# Side-chain substitutions in a nanobody against a PilZ domain-containing protein

The target is a PilZ domain-containing protein from Methylobacterium.

Target sequence: MTEDRRGAFRKNAFTFGTLLLACGEVGCLVWDATETGAQIEVENDQAVPDRFPIRLTDGADPRKAAVAWRKSRRIGVAFEG

Starting nanobody, numbered sequentially rather than by an antibody scheme: EVQLVESGGGLVQPGGSLRLSCAASGFIGRNSLLSWVRQAPGKGLEWVATIILLVGRTDYVDSVKGRFTISRDNAKKSLYLQMNSLRAEDTAVYYCAKIDFDSGGIESRGQGTLVTVSS

The two are predicted to dock like this:
Amino acid sequence: MTEDRRGAFRKNAFTFGTLLLACGEVGCLVWDATETGAQIEVENDQAVPDRFPIRLTDGADPRKAAVAWRKSRRIGVAFEG
Amino acid sequence: EVQLVESGGGLVQPGGSLRLSCAASGFIGRNSLLSWVRQAPGKGLEWVATIILLVGRTDYVDSVKGRFTISRDNAKKSLYLQMNSLRAEDTAVYYCAKIDFDSGGIESRGQGTLVTVSS
């Protein structure tokens, strides 16, 4: 039968988010969002400052995020406020 | 409307390599998921690899991890599958596909390109 398609194809695996940076809006993937934080993923070599507003889904109000950790293209953030 | 055309298939011995190409025409948005899927003789479609264009994230079915690499060239509107260490069980028609994010189903695909791995 088929191999597992659950990763990128699962409807609730991630959302498309947007970082509101000084250079402009930058797209990201939002994994594992909770009330207090999220893991986000950006393109390789994308500069991301230590603090920035983020929309977690299309049309959402921006939230203030602070970087808690960085690993390659993955960034853990905590929400402030 | 997106049209996808696969190429690069052929006959190769076990342990060999092939590079598949997929040329895209028409608009492909940055929130698009592009995949390689394959169909072995007498079998159903099997997902092989996906790339999420917005960030370049890739994912693979376990049976090909470490051997296959999906990549894209945004300037050329092209998707690639580098296949190394090929095995007989990799024999299939390979399709390039645009995946609908909400349903996870194939939105469009090409005609396929045949890969035969045999001694």

All structures and binding effects described here are computed, not measured.

## Mutant 1

Problem: Characterise the predicted effect on binding of alanine in place of the nanobody's Ile52 together with glutamate in place of Arg57, both in CDR2.

Solution: Strongly unfavourable: binding is predicted to suffer greatly, so the starting design remains the parent, the best design so far. Ile52 rests against target Phe14 and Leu29, while Arg57 lies on target Trp31 and forms a salt bridge with Glu41. The mutant cannot be placed reliably. Lost hydrophobic contact and repulsion from Glu41 are both plausible causes, but they cannot be separated.

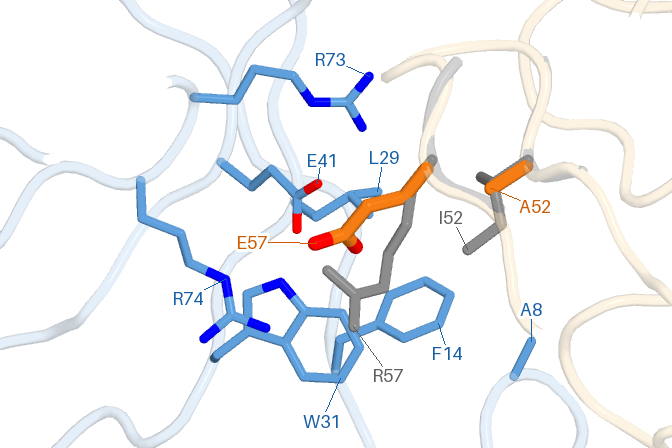
Alanine and glutamate in place of Ile52 and Arg57, overlaid on the parent's pose, with old side chains gray, new ones orange and target residues, including Phe14, Leu29, Trp31 and Glu41, blue. Dashes in these pictures mark polar contacts in a single prediction; the text goes by what most predictions agree on, which may be fewer bonds.

## Mutant 2

Problem: Categorise methionine in place of Gly104, in CDR3, by predicted effect: affinity-enhancing, affinity-reducing or affinity-neutral.

Solution: Sharply affinity-reducing in the prediction, and the parent stays. Gly104 only grazes target Phe9, and with methionine no dependable complex emerges. There may be no room for a side chain, or the loop may need glycine's backbone freedom.

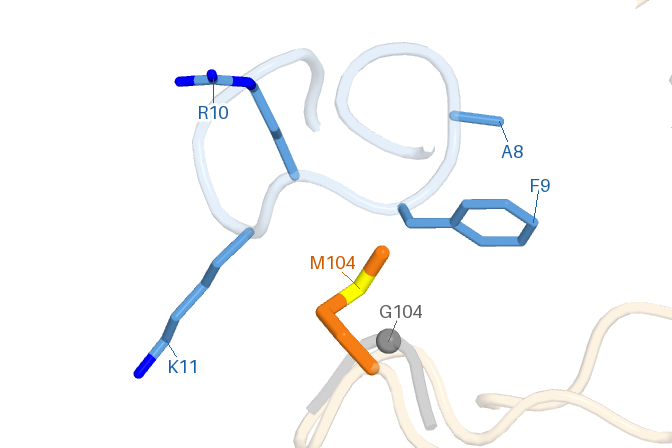
Methionine in place of Gly104, overlaid on the parent's pose near target Ala8, Phe9, Arg10 and Lys11.

## Mutant 3

Problem: How is predicted binding affected by asparagine in place of Gly56, in CDR2?

Solution: It isn't, really, and the parent is kept. Glycine just brushes target Arg73, whereas asparagine hydrogen-bonds to target Glu43. However, the nanobody shifts, and its framework Arg72 loses a salt bridge to that same glutamate. One polar contact seems to be traded for another.

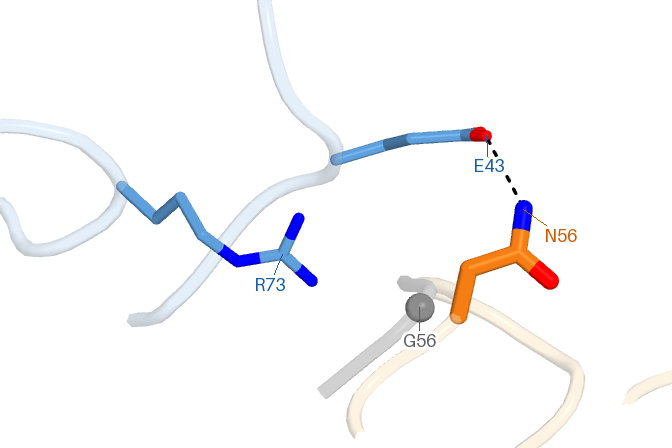
Asparagine in place of Gly56, with target Glu43 and Arg73.

## Mutant 4

Problem: Characterise the modelled effect of leucine in place of Thr50, in CDR2.

Solution: Unfavourable: modelled binding suffers, so threonine stays. Thr50 sits against target Phe9. Although leucine is generally a reasonable partner for an aromatic ring, this mutant has no trustworthy bound arrangement. Its extra bulk, or the loss of threonine's hydroxyl, may be responsible.

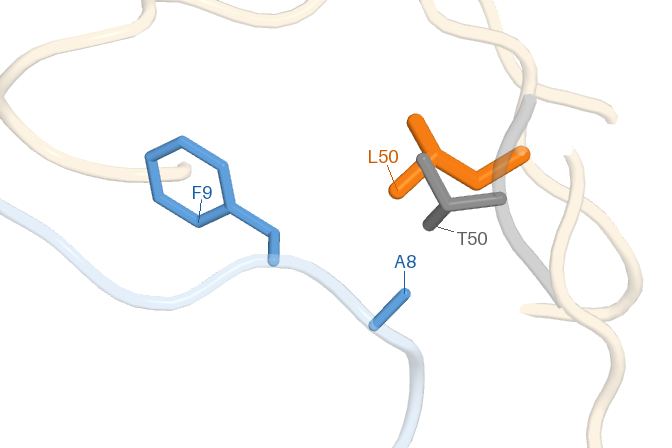
Leucine in place of Thr50, with target Ala8 and Phe9.

## Mutant 5

Problem: Is arginine in place of Asn31, in CDR1, expected to enhance affinity, reduce it or leave it unchanged?

Solution: It is expected to enhance affinity, and this mutant becomes the parent. Arginine keeps asparagine's contact with target Phe16 and adds a salt bridge to target Asp58. The pose also adjusts, bringing the nanobody's Ile52 against target Phe9. The gain probably reflects a side chain long enough to lie along a ring and still reach a carboxylate.

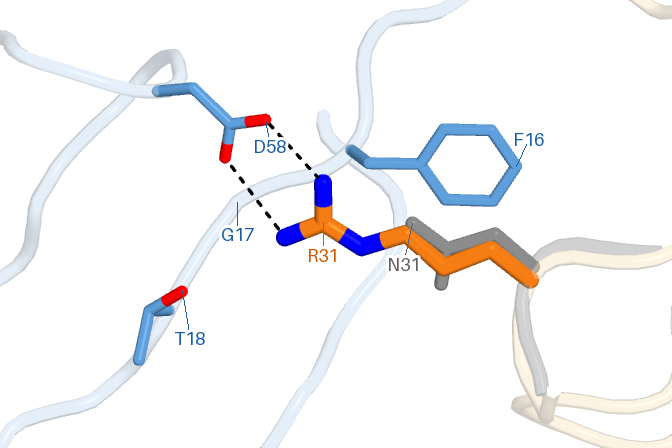
Arginine in place of Asn31, with target Phe16, Thr18 and Asp58.

## Mutant 6

Problem: How is computed binding affected by tyrosine in place of Phe101 together with glutamate in place of Gly105, both in CDR3?

Solution: Positively, and both substitutions pass into the new parent. Phe101 touches target Lys11, Phe14 and Phe16. Tyrosine gives up Lys11, keeps both aromatic partners and hydrogen-bonds to the backbone of Phe14. Position 105 has no persistent target contact before or after, and the nanobody's Ile52 leaves target Phe9. The hydrogen bond is the likelier explanation, though this pair alone cannot establish that.

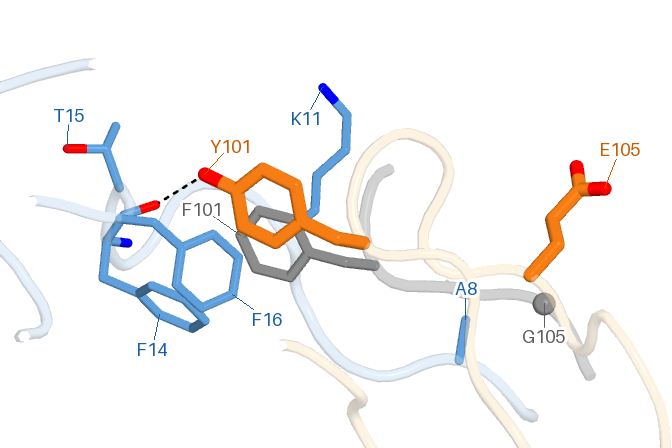
Tyrosine in place of Phe101 and glutamate in place of Gly105, with target Lys11, Phe14 and Phe16.

## Mutant 7

Problem: Characterise the predicted effect of tryptophan in place of Tyr101.

Solution: Unfavourable: predicted binding weakens, and tyrosine is retained. Tryptophan still meets target Phe14 and Phe16 and also reaches Arg10, but the hydrogen bond to the Phe14 backbone disappears. A larger ring system apparently does not make up for that bond.

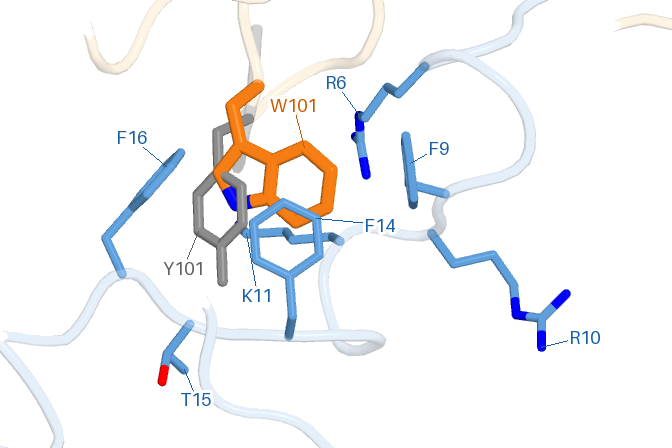
Tryptophan in place of Tyr101, with target Arg10, Phe14 and Phe16.

## Mutant 8

Problem: Categorise tyrosine in place of Leu33, in CDR1, by its effect on modelled affinity.

Solution: Strongly affinity-reducing in the model, so the parent stands. Leucine only skims target Phe9 and Phe16, while tyrosine presses against target Arg6 and Phe9. The nanobody's Ile52 and Arg57 also gain contact with Phe9, and its Asp59 hydrogen-bonds to the backbone of target Ala8, but Ile52 loses target Leu29. The bulky ring may disturb the seating of CDR2, although the contacts do not readily explain so large a drop.

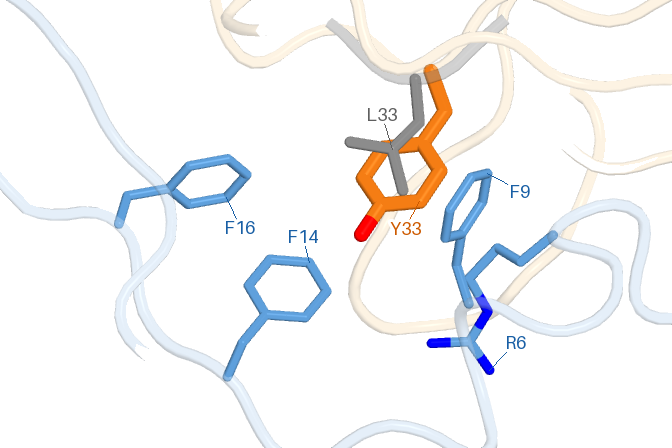
Tyrosine in place of Leu33, with target Arg6, Phe9, Phe14 and Phe16.

## Mutant 9

Problem: How is predicted binding affected by isoleucine in place of Arg31, in CDR1, together with phenylalanine in place of Leu54, in CDR2?

Solution: Very negatively, and neither is kept. In the parent, Arg31 engages target Phe16 and Asp58, and Leu54 nestles against target Phe16, Gly27 and Cys28. The mutant's position on the target is uncertain. Isoleucine cannot form the salt bridge, and phenylalanine may crowd the target strand, so either or both could be responsible.

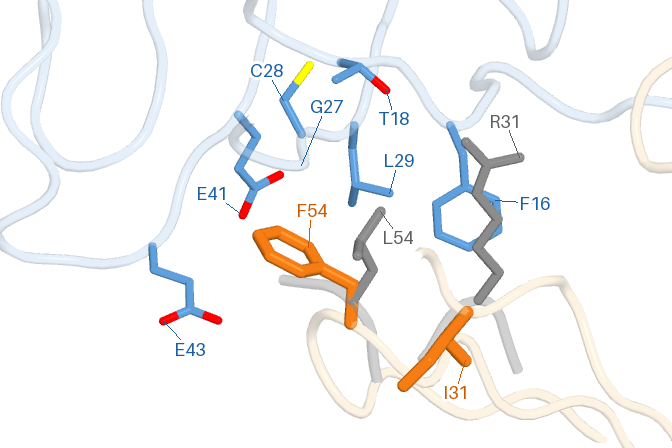
Isoleucine in place of Arg31 and phenylalanine in place of Leu54, with target Phe16, Thr18, Gly27 and Cys28.

## Mutant 10

Problem: Characterise the computed effect of glycine in place of Val55, in CDR2.

Solution: Strongly unfavourable: computed binding suffers badly, and valine stays. Val55 fits against target Cys28, Leu29, Glu41 and Val42, and without it no convincing complex is found. Glycine removes the side chain and makes the backbone more flexible, which probably costs the loop a hydrophobic anchor.

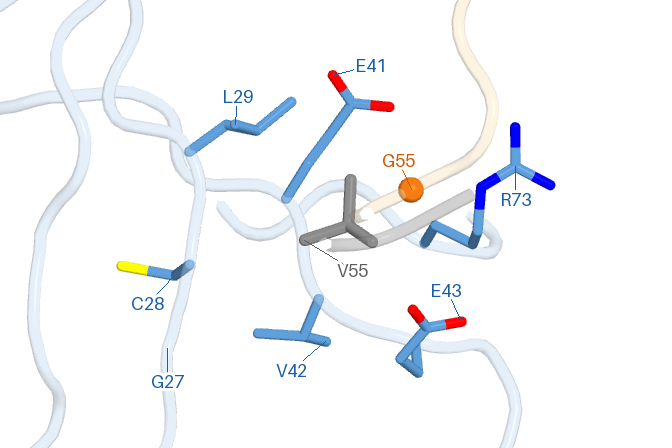
Glycine in place of Val55, with target Cys28, Leu29, Glu41 and Val42.

## Mutant 11

Problem: Categorise tryptophan in place of Thr50 as enhancing, reducing or preserving predicted affinity.

Solution: Reducing, so the parent is unchanged. Tryptophan contacts target Phe9 as threonine does, and the nanobody's framework Trp47 gains contact with target Ala8. These contacts do not account for the decline. As with leucine, a larger side chain lacking the hydroxyl seems less suitable.

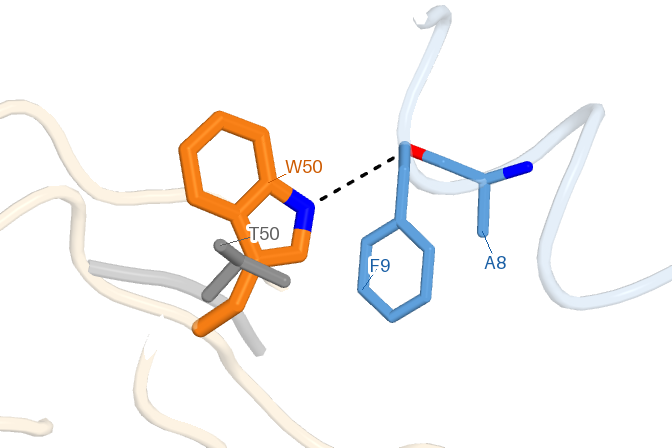
Tryptophan in place of Thr50, with target Ala8 and Phe9.

## Mutant 12

Problem: How is modelled binding affected by glycine in place of Tyr101?

Solution: Negatively, and tyrosine remains. The ring's packing against target Phe14 and Phe16 goes, along with its hydrogen bond, leaving only glancing contact with target Lys11 and Phe16. The nanobody's Asp102 now meets Phe16, while its Arg72 loses the salt bridge to target Glu43. Aspartate is presumably a poor stand-in for a ring on this hydrophobic surface.

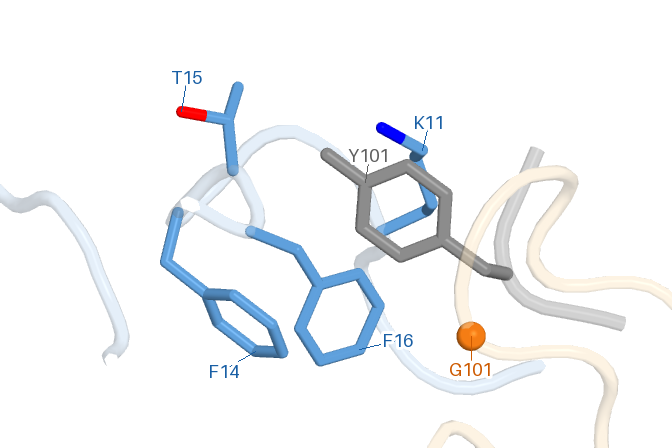
Glycine in place of Tyr101, with target Lys11, Phe14 and Phe16.

## Mutant 13

Problem: Characterise the expected effect of phenylalanine in place of Thr50.

Solution: Unfavourable: binding is expected to suffer, and the parent is kept. Both residues lie against target Phe9, so the ring gains no new partner. Leucine, tryptophan and phenylalanine all fall short of threonine, which suggests that small size or some polarity matters more here than hydrophobic surface.

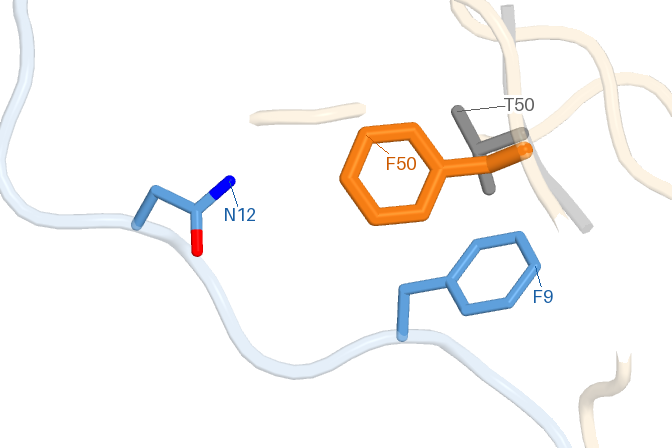
Phenylalanine in place of Thr50, with target Phe9 and Asn12.

## Mutant 14

Problem: Categorise phenylalanine in place of Tyr101 by computed effect: affinity-enhancing, affinity-reducing or affinity-neutral.

Solution: Affinity-reducing, as computed, so tyrosine stays. Phenylalanine preserves the contacts with target Phe14 and Phe16 but loses the hydrogen bond to the Phe14 backbone. Its own backbone bonds to target Arg6, and the nanobody's Ile106 meets target Arg5, without making up the difference. Because the nanobody's Glu105 is still present, this comparison isolates the tyrosine hydroxyl and supports its role in mutant 6.

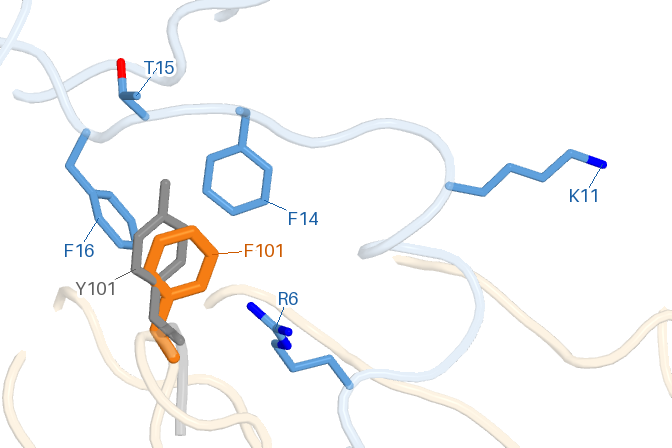
Phenylalanine in place of Tyr101, with target Arg6, Phe14 and Phe16.

## Mutant 15

Problem: How is predicted binding affected by leucine in place of Tyr101?

Solution: Negatively, and the parent stands. Leucine touches target Phe9 and Phe16 but neither packs against Phe14 nor bonds to its backbone. The nanobody shifts, and its Val55 loses contact with target Glu41. Hydrophobicity alone appears insufficient: tryptophan, glycine, phenylalanine and leucine all lack tyrosine's bond to Phe14.

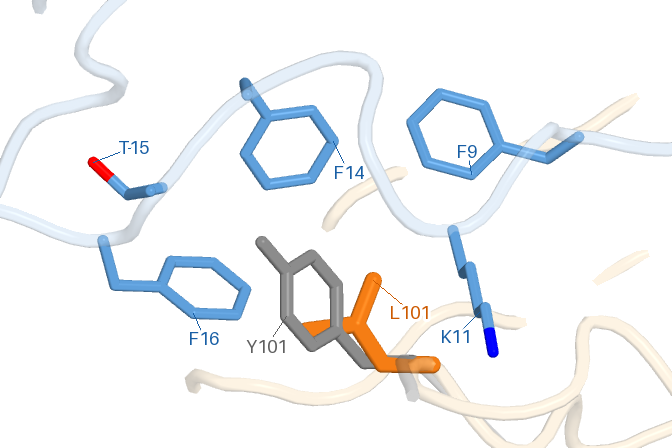
Leucine in place of Tyr101, with target Phe9, Phe14 and Phe16.

## Mutant 16

Problem: Characterise the modelled effect of serine in place of Leu54, in CDR2.

Solution: Unfavourable: modelled binding declines, so leucine is retained. Its close fit with target Phe16, Gly27 and Cys28 gives way to faint contacts with Phe16, Leu29 and Glu43. The nanobody's Arg31 gains a hydrogen bond to target Thr18, and its Ile52 reaches Phe16. Even so, a small polar residue probably leaves this nonpolar patch poorly covered.

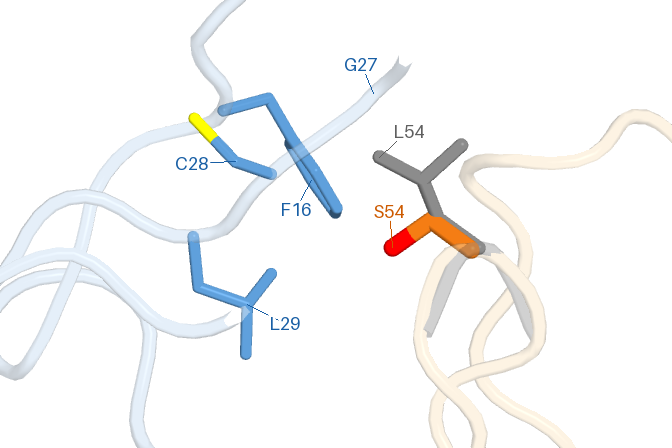
Serine in place of Leu54, with target Phe16, Gly27, Cys28 and Leu29.

## Mutant 17

Problem: Categorise methionine in place of Ile52, in CDR2, together with phenylalanine in place of Glu105, in CDR3, by their effect on predicted affinity.

Solution: Severely affinity-reducing in the prediction, and neither is carried forward. Methionine keeps isoleucine's contact with target Leu29 but exchanges Phe14 for Phe9 and Phe16. Phenylalanine touches target Thr2, where glutamate has no lasting partner. A flexible methionine may brace the interface less well than branched isoleucine, or the new ring may misdirect CDR3. The pair does not reveal which matters.

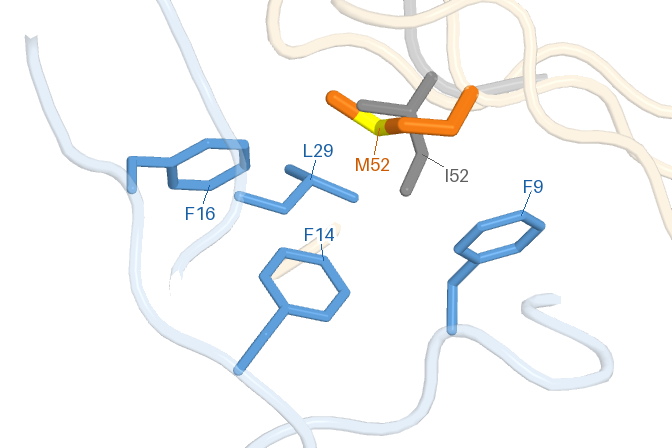
Methionine in place of Ile52, with target Phe9, Phe14, Phe16 and Leu29.

## Mutant 18

Problem: How is computed binding affected by histidine in place of Arg57, in CDR2?

Solution: Positively, and this mutant becomes the parent. Arginine lies against target Trp31 and forms a salt bridge with Glu41, but it also brings positive charge close to target Arg74. Histidine keeps both partners, replaces the salt bridge with a hydrogen bond and adds contact with target Leu29. Elsewhere, the nanobody's Trp47 meets target Ala8 and its Tyr101 meets target Phe9. A compact, mostly neutral ring plausibly satisfies Glu41 while easing repulsion from Arg74.

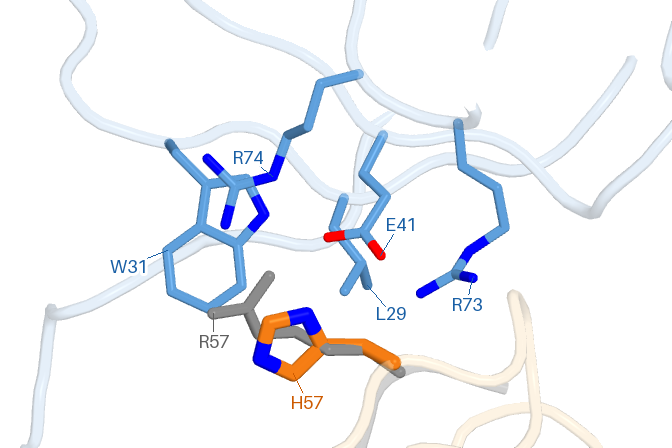
Histidine in place of Arg57, with target Leu29, Trp31, Glu41 and Arg74.

## What the target wants from a binder

The best design overall is mutant 18, which carries Arg31, His57, Tyr101 and Glu105. It is predicted to bind far better than the starting nanobody, and its interface is modelled with confidence.

Final sequence: EVQLVESGGGLVQPGGSLRLSCAASGFIGRRSLLSWVRQAPGKGLEWVATIILLVGHTDYVDSVKGRFTISRDNAKKSLYLQMNSLRAEDTAVYYCAKIDYDSGEIESRGQGTLVTVSS

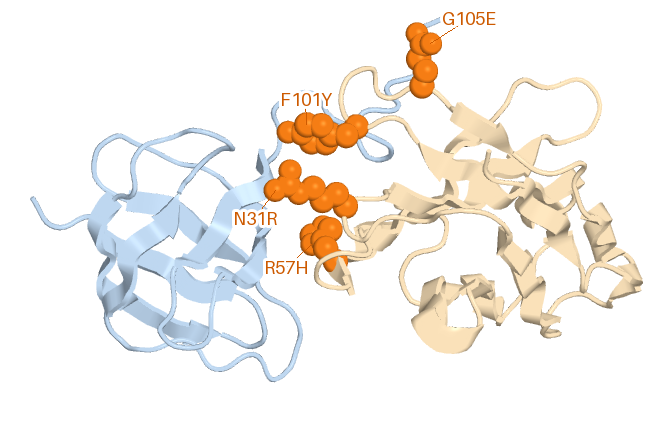
The whole final complex, with the target pale blue, the nanobody pale orange and side chains that differ from the start as orange spheres.

The predictions favour a closely fitted hydrophobic centre. The nanobody's Ile52, Leu54 and Val55 supply branched aliphatic side chains that cover target Phe14, Phe16, the strand from Gly27 to Leu29, and Val42. Its Leu33 lies against target Phe9 and Phe14, and its Trp47 against target Gly7 and Ala8. At nanobody position 101, tyrosine is preferred to every alternative tried, probably because it both contacts the target's phenylalanines and bonds to the Phe14 backbone.

Around that centre, the predictions favour polar partners for the target's acidic residues: arginine at nanobody position 31 for Asp58, and histidine at position 57 for Glu41, where target Arg74 seems to make a positive charge less welcome. The nanobody's Arg30 and Arg72 both pair with target Glu43. Its Glu105 has no separately demonstrated benefit.

The predictions disfavour bulky replacements for the nanobody's Leu33, Thr50 and Gly104, and small ones for Leu54, Val55 and Tyr101. Ile52 is prudent to keep, although it is only ever changed alongside another residue. Extra contacts alone are a poor guide: the favoured designs preserve the hydrophobic fit and improve the polar interactions beside it.